Designing a minibinder against RNA polymerase subunit Rpo6

The target was Rpo6, a subunit of the DNA-directed RNA polymerase of a Candidatus Bathyarchaeota archaeon. Its binding site combined an exposed beta strand with a neighboring helical surface of hydrophobic and charged residues. All structures and binding outcomes described here came from computation, and none was measured.

The target sequence was: MASQAIHSDEVDIRIGPPKLTKFEKARIVGARALQISMGAPILIEVPENVKDPIDIALMELEAGVLPITIRRTLPDGTYQDIPLSALIKPKGGER

The starting binder, 84 residues long, was: QPYYDELRIPVSLFASKGSIKRFAKALARFDRLALEEQDEDDEDAPPPPKPFRIAQDGDTLGITAAVRVDEKAVVRALRRFLAQ

Predicted starting complex, target first:
């Protein structure tokens, strides 16, 4: 059961830092804001006065609702797929 | 240790193959626009990443960007794109 437990209990981040980098954040926000601008359903409740797709994407990211995975690939081609939720930390202990 | 990053977005997040195709075309145009916003005089800039690529891998859409830009450049490019 060891191999299954590694994949099901927690993410051990082996490539890159244990947090979302500013470049990864920028890519997520850009891609998601573009999706929203093209009519994709919004995954959170937003106030009526919030209409900017960039602001909405940021709110979704902070809410941890985006089902996106980051693939980090070393130059030799090895990689790790990391769910975005594993890179978003509570504000109390990090950043 | 240097690494490349790729977004992996589930295809179930899109309503149809048509939605994926429209998104892919728009994102390619956006990535090219973001390159135009990049400061080309920065001598400390990292080398350019792998070329822009969108590919579907089973249930997942994989996306790499042609450039590494900061958040300001992405926001500027996105606002220009959306103003059209």
């Amino acid at each position: 059961m060891a191999s299954q437990a590694i994949h099901s209990d927690e993410v051990d981040i082996r490539i890159g830092p244990p947090k979302l980098t500013k470049f990864e954040k920028a890519r997520i926000v850009g891609a998601r804001a573009l999706q929203i601008s093209m009519g994709a359903p919004i995954l959170i409740e937003v106030p009526e006065n919030v209409k900017d797709p960039i602001d909405i994407a940021l709110m979704e990211l902070e809410a941890g609702v985006l089902p996106i995975t980051i693939r980090r690939t070393l130059p030799d081609g090895t990689y790790q797929d990391i769910p975005l939720s594993a890179l978003i930390k509570p504000k109390g202990g990090e950043r | 240790q240097p690494y490349y990053d790729e977004l992996r977005i589930p295809v179930s997040l899109f309503a149809s193959k048509g939605s994926i195709k429209r998104f892919a075309k728009a994102l390619a145009r956006f990535d090219r626009l973001a390159l135009e916003e990049q400061d080309e005089d920065d001598e400390d800039a990292p080398p350019p990443p792998k070329p822009f690529r969108i590919a579907q891998d089973g249930d997942t859409l994989g996306i790499t960007a042609a450039v590494r830009v900061d958040e300001k450049a992405v926001v500027r490019a996105l606002r220009r794109f959306l103003a059209q």

The binder's first strand paired with target residues T69 to T73, while its two helices lay against target residues including A31, L34 and I54. Each round mutated the best design so far, called the reference, and was compared with it.

Round 1 introduced L7P/P10K into the binder's first strand, where L7 touched target R27 and I28, and P10 rested on target P67. The result was a large predicted loss, and the starting design remained the reference. The variant could not be placed reliably on the target. Proline lacks a backbone amide hydrogen and may have disrupted the strand, although its effect could not be separated from that of P10K.

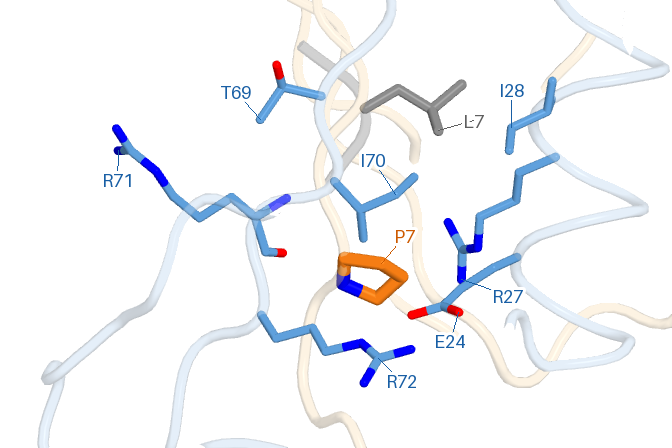
L7P is shown with the variant laid onto the reference pose, the old side chain in gray, the new one in orange, and target residues including R27, I28 and T69 to R72 in blue. Each close-up shows one of several predicted models, with close polar atoms joined by dashes; the description keeps to bonds found in a majority of the models.

Round 2, F23M/L78I, changed one residue in each binder helix. Binder F23 lay against target A31, L34 and Q35, and L78 against target I54. The variant ranked far worse and was dropped. M23 kept those neighbors and added target M38, while I78 reached target G30 as well as I54. These contacts did not explain the loss, though a flexible methionine or a beta-branched isoleucine in a helix may have fitted less well.

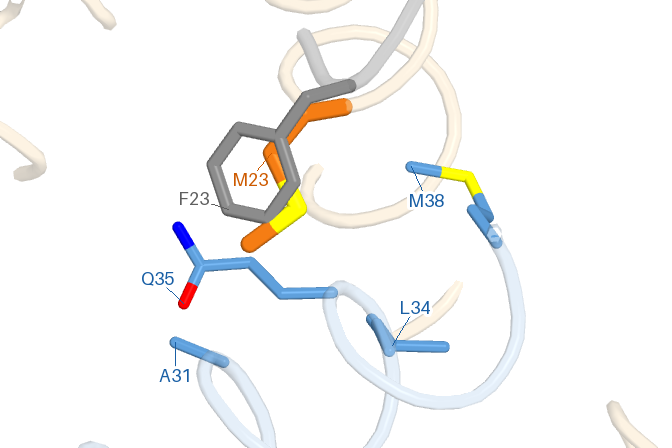
F23M is shown beside target A31, L34, Q35 and M38.

In round 3 the mutations were L7F/R79K. Binder L7 sat against target R27 and I28, while R79, in the second helix, touched target I54 and formed a salt bridge with target D52. The pair came out far behind in the prediction and was not kept. F7 no longer touched I28, K79 lost the salt bridge, and R27 exchanged its partner, binder D5, for binder D31. An oversized ring, a shorter basic side chain, or both could have been responsible.

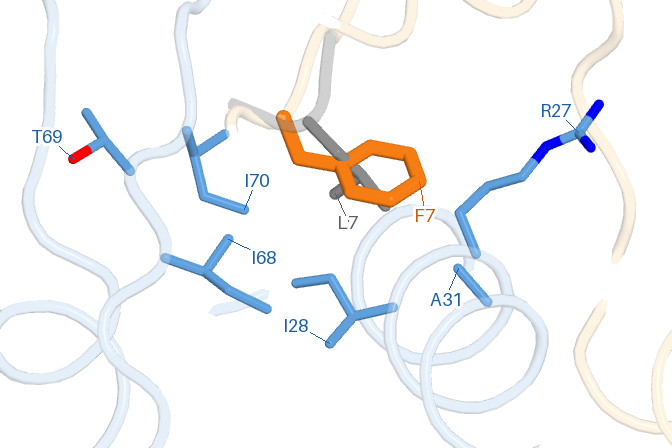
L7F appears with target R27, I28, A31, I68, T69 and I70.

Round 4 tested F14Y/L27I. The binder's loop residue F14 contacted target Q35, and L27 in its first helix contacted target L34. The predicted effect was negative, so the reference stood. Y14 gained a hydrogen bond to Q35 and I27 added target A31, but binder D5 fitted less closely against target R27. The cause was unclear, and added contacts alone evidently did not ensure a better design.

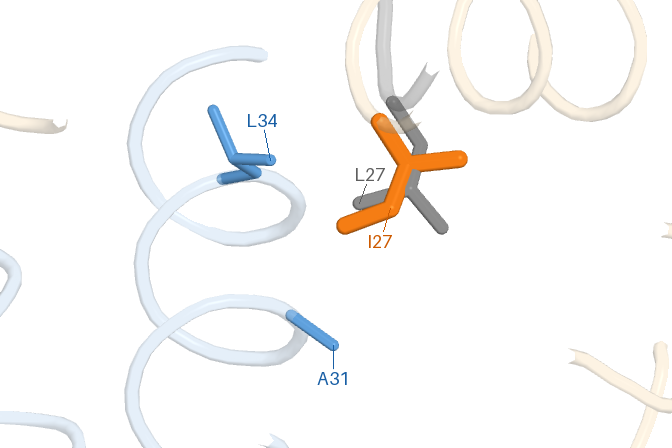
L27I is drawn next to target A31 and L34.

Round 5 made the single mutation A65Y in a binder loop, where alanine only grazed target R27. This brought a predicted gain, and the variant became the reference. Y65 lay against R27, which also gained contact with binder V69 and switched its salt bridge from binder D5 to D31. An aromatic ring offers a broad surface to arginine's flat guanidinium group and aliphatic stem, which probably explained the benefit.

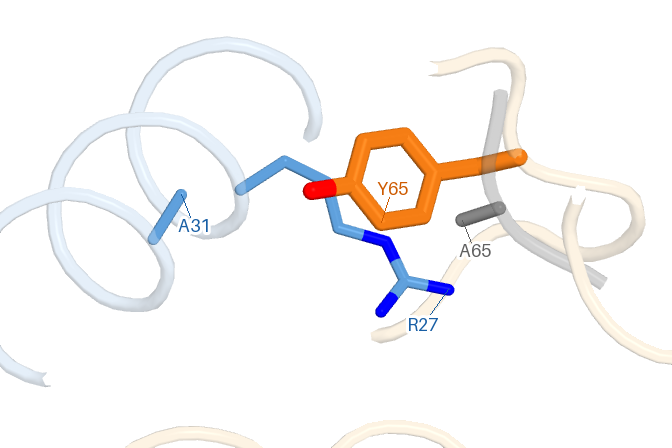
A65Y is shown with target R27 and A31.

Round 6 combined two binder loop mutations, Y3M/R68Y. Y3 rested on target I15, G16, P17 and R72, and R68 touched the target's F23. The design ranked worse and was set aside. M3 made a backbone hydrogen bond with target T73 but lost R72, while Y68 left F23 and scarcely reached target R27. The backbone hydrogen bond from binder V67 to R27 also disappeared, so a loosened loop may have contributed.

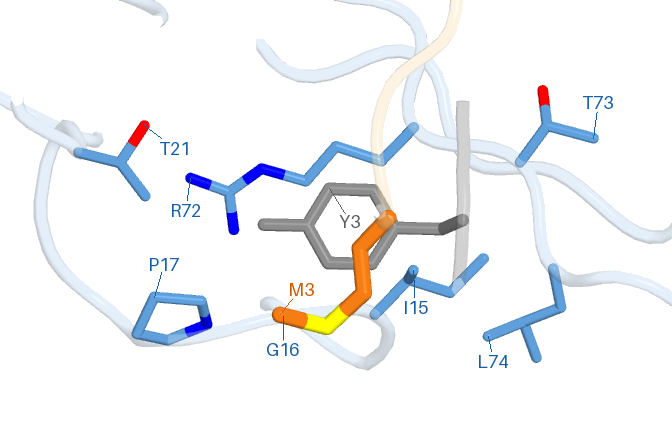
Y3M appears among target I15 to P17, T21 and R72 to L74.

Round 7 brought Q1I/E6Y. The binder's terminal Q1 touched target L74, and its strand residue E6 lay against target R71 and shared a backbone hydrogen bond with it. A predicted loss left the reference unchanged. I1 made only glancing contact with L74, while Y6 kept the pairing and added target T73. Removing a negative charge beside R71 was one possible cost.

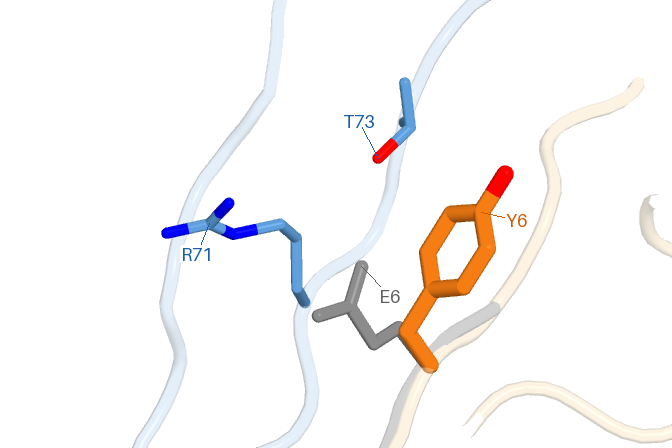
E6Y is drawn alongside target R71 and T73.

Round 8 tried Y3N/F81P, replacing the binder tyrosine that covered target I15 to P17 and R72, and a second-helix phenylalanine that touched target L34. The predicted effect was strongly negative, and neither mutation was retained. N3 left its patch for target P75 and a backbone hydrogen bond with target T73, and P81 had no lasting contact. Proline probably disturbed the helix as well as removing hydrophobic surface, though the two mutations were not separated.

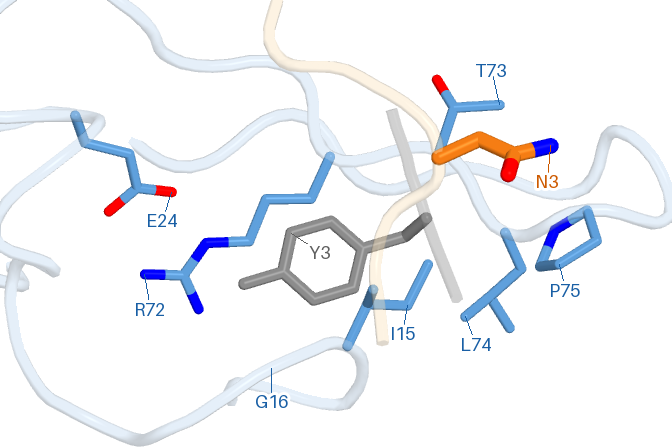
Y3N is shown near target I15, G16, E24 and R72 to P75.

In round 9, R68F/L82Q altered the binder loop residue touching the target's F23 and a second-helix leucine that now touched target S37. The variant came out behind in the prediction and was discarded. F68 contacted both F23 and R27 of the target, but Q82 only brushed target S37 and P53, and R27 lost binder D31 and V69 while regaining binder D5. A polar side chain at 82 may have suited this surface poorly, or the rearrangement around R27 may have been costly.

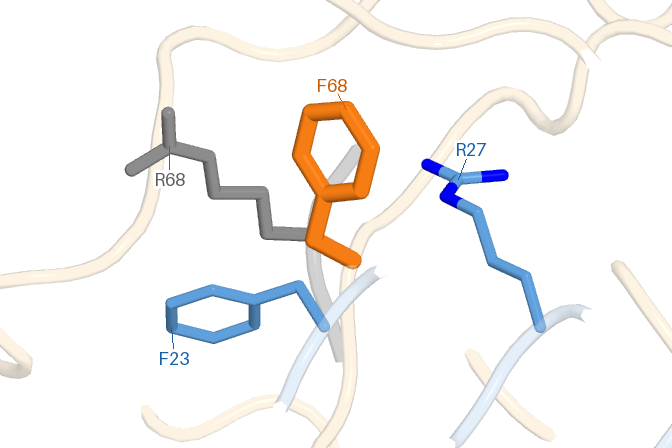
R68F appears with target F23 and R27.

Round 10 introduced Y3R/D5Y. Binder Y3 occupied its patch around target P17, while strand residue D5 sat against the similarly charged target E24. The prediction was essentially unchanged, and the reference was kept. R3 moved to target P75 and made a backbone hydrogen bond with target T73. Y5 touched target E24 and R27 and hydrogen-bonded to the backbone of target F23. Relief of charge repulsion may have offset the loss of the Y3 contacts, or both changes may have mattered little.

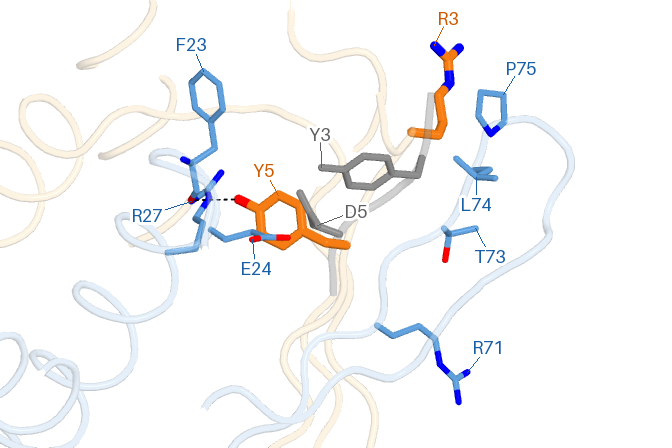
Y3R and D5Y are drawn with target residues including F23, E24, R27, T73 and P75.

Round 11 tested R8D/R22V. Binder R8 paired with the backbone of target T69 and lay against T69 and target R71, despite the latter's like charge. R22, in the binder's first helix, hardly reached target M38. The variant ranked far worse and went no further. D8 kept the backbone bond but lost the side-chain contacts and put a negative charge near target D81, while V22 settled against M38. The charge reversal apparently traded one repulsion for another and gave up packing, although V22 could also have contributed.

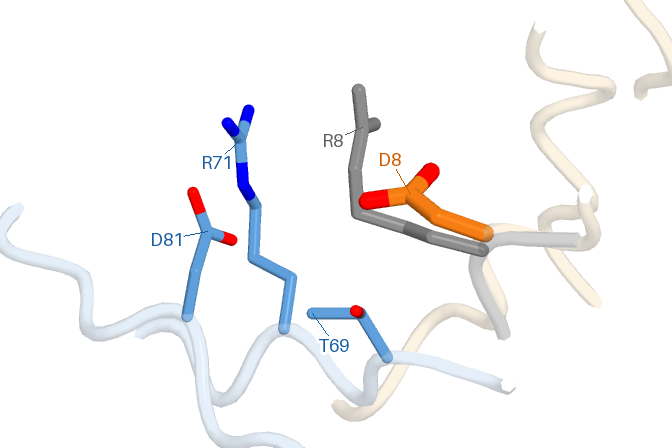
R8D is shown beside target T69, R71 and D81.

Round 12 made F23T/Y65H. Binder F23 now spanned target A31, L34, Q35 and M38, and Y65 lay on target R27. The outcome was a predicted loss, so both original residues stayed. T23 retained only Q35, whereas H65 still touched R27 and added a hydrogen bond to it. Threonine was probably too small and polar to cover the helical patch, though histidine's share remained unknown.

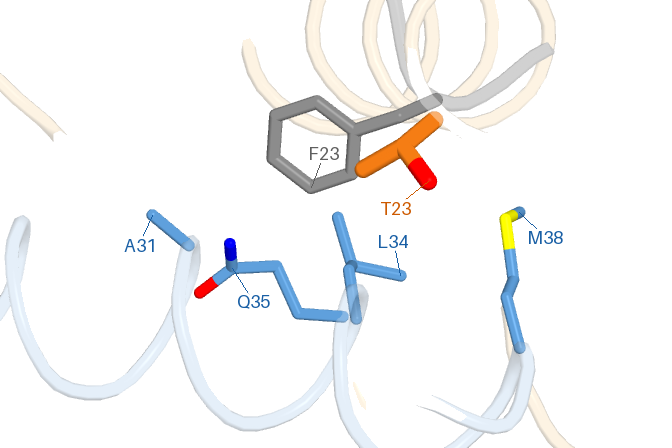
F23T appears against target A31, L34, Q35 and M38.

In round 13 the pair was P10F/V74R. Binder P10 rested on target P67, and V74 in the second helix touched target A26. A large predicted loss followed, and the reference held. The binder shifted its pose: F10 now paired with target T69 and binder D5 with target T73, roles previously held by R8 and Y4. R74 lay against the positively charged target R27. Either bulky replacement may have pushed the strand out of its original register.

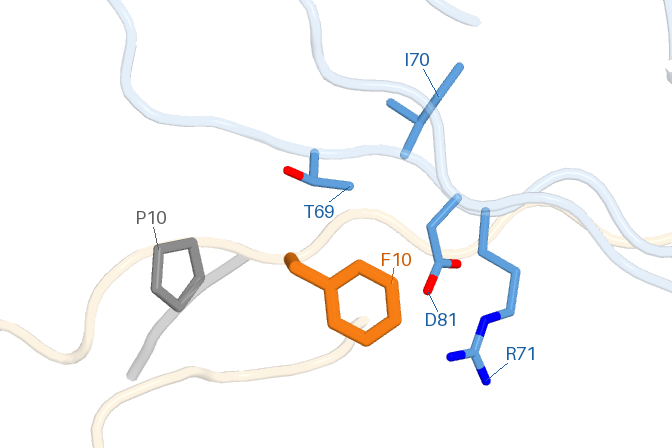
P10F is shown with target T69, I70, R71 and D81, with the old binder laid onto the new pose.

Round 14 introduced L27N/L82F into the binder's helices, where L27 touched target A31 and L34, and L82 touched target S37. The variant came out ahead in the prediction, and both mutations entered the reference. F82 covered target P53 and I54 as well as S37, N27 kept only L34, and binder E71 formed a salt bridge with target K25. The ring's wider hydrophobic contact was a plausible reason, but neither mutation was tested alone.

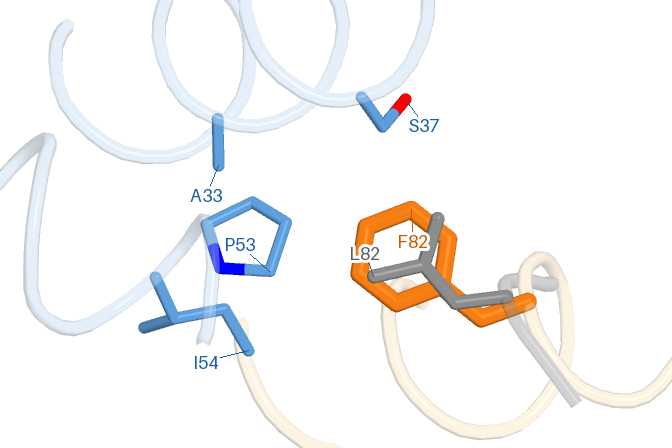
L82F is drawn with target A33, S37, P53 and I54.

Round 15 tried Q1G/V67Y. Binder Q1 by then had no persistent target contact, and loop residue V67 hydrogen-bonded to target R27 through its backbone. The predicted effect was positive, making this the new reference. G1 also stayed free of the target, while Y67 kept the bond and laid its ring against R27. That arginine gained a salt bridge with binder D5 and a hydrogen bond to the Y65 backbone, and binder D42 paired with target K22. Fuller enclosure of R27 may have outweighed the loss of contact between target L34 and binder A26 and N27, though a role for G1 was not excluded.

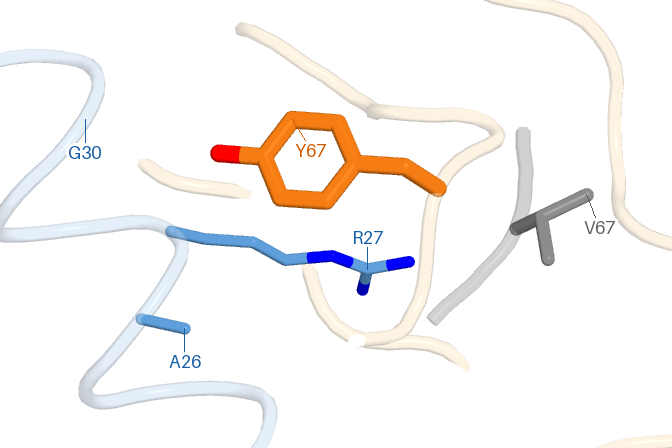
V67Y appears beside target A26, R27 and G30.

Round 16 combined F23K/A66L. Binder F23 covered target A31, L34, Q35 and M38, while loop residue A66 only skimmed target R27. The variant ranked far worse and was rejected. No dependable binding pose emerged, so there were no new contacts to interpret. A charge on the largely hydrophobic patch was a likely problem, and leucine may also have crowded the loop.

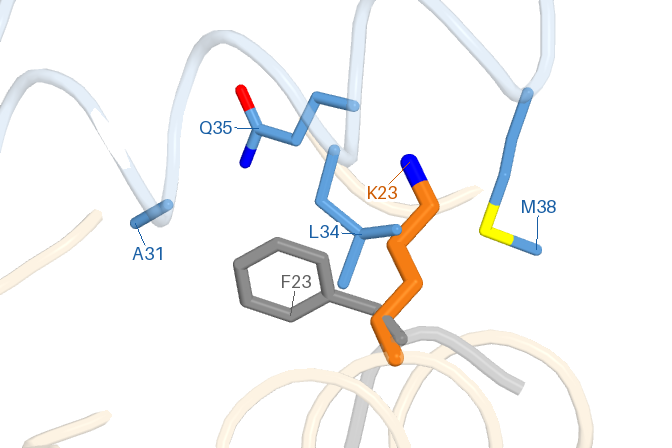
F23K is shown with target A31, L34, Q35 and M38.

The best design was the reference from round 15, which carried Q1G/L27N/A65Y/V67Y/L82F. It ranked far better than the start, and its interface was predicted with confidence.

Its sequence was: GPYYDELRIPVSLFASKGSIKRFAKANARFDRLALEEQDEDDEDAPPPPKPFRIAQDGDTLGITYAYRVDEKAVVRALRRFFAQ

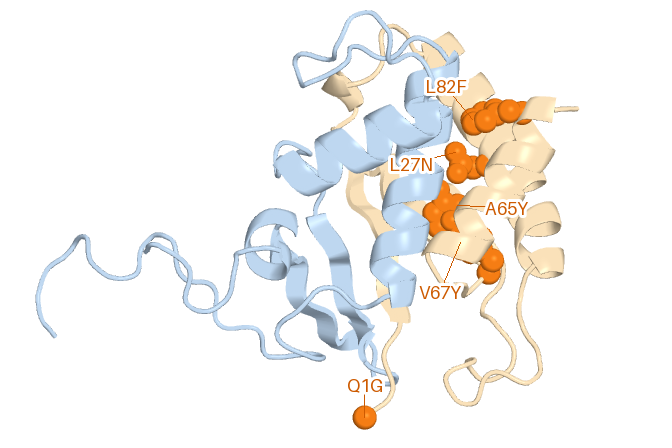
The whole final complex is shown with the target in pale blue, the binder in pale orange, and the side chains that differ from the start as orange spheres.

Taken together, the predictions favored a binder whose positions 4, 6 and 8 paired through the backbone with target T73, R71 and T69, supported by leucine at 7, arginine at 8 and proline at 10. On the target's helices they favored hydrophobic cover: binder F23 over target A31 to M38, a compact V74 against target A26, and binder L78, F81 and F82 around target L34 and I54. Target R27 was best served by tyrosines at binder positions 65 and 67, with only the first isolated as a gain. Salt bridges to target K22, K25 and D52 edged the best interface, while binder positions 1 and 27 tolerated some change.

The warnings were less certain, because they all came from paired mutations. The predictions disfavored designs that placed proline at binder position 7 or 81, replaced binder F23 or R68, enlarged the residues at 7, 10 or 74, put an acid at 8, or made 82 polar. They tended to favor aromatic surface added where the strand register and the existing hydrophobic anchors stayed intact.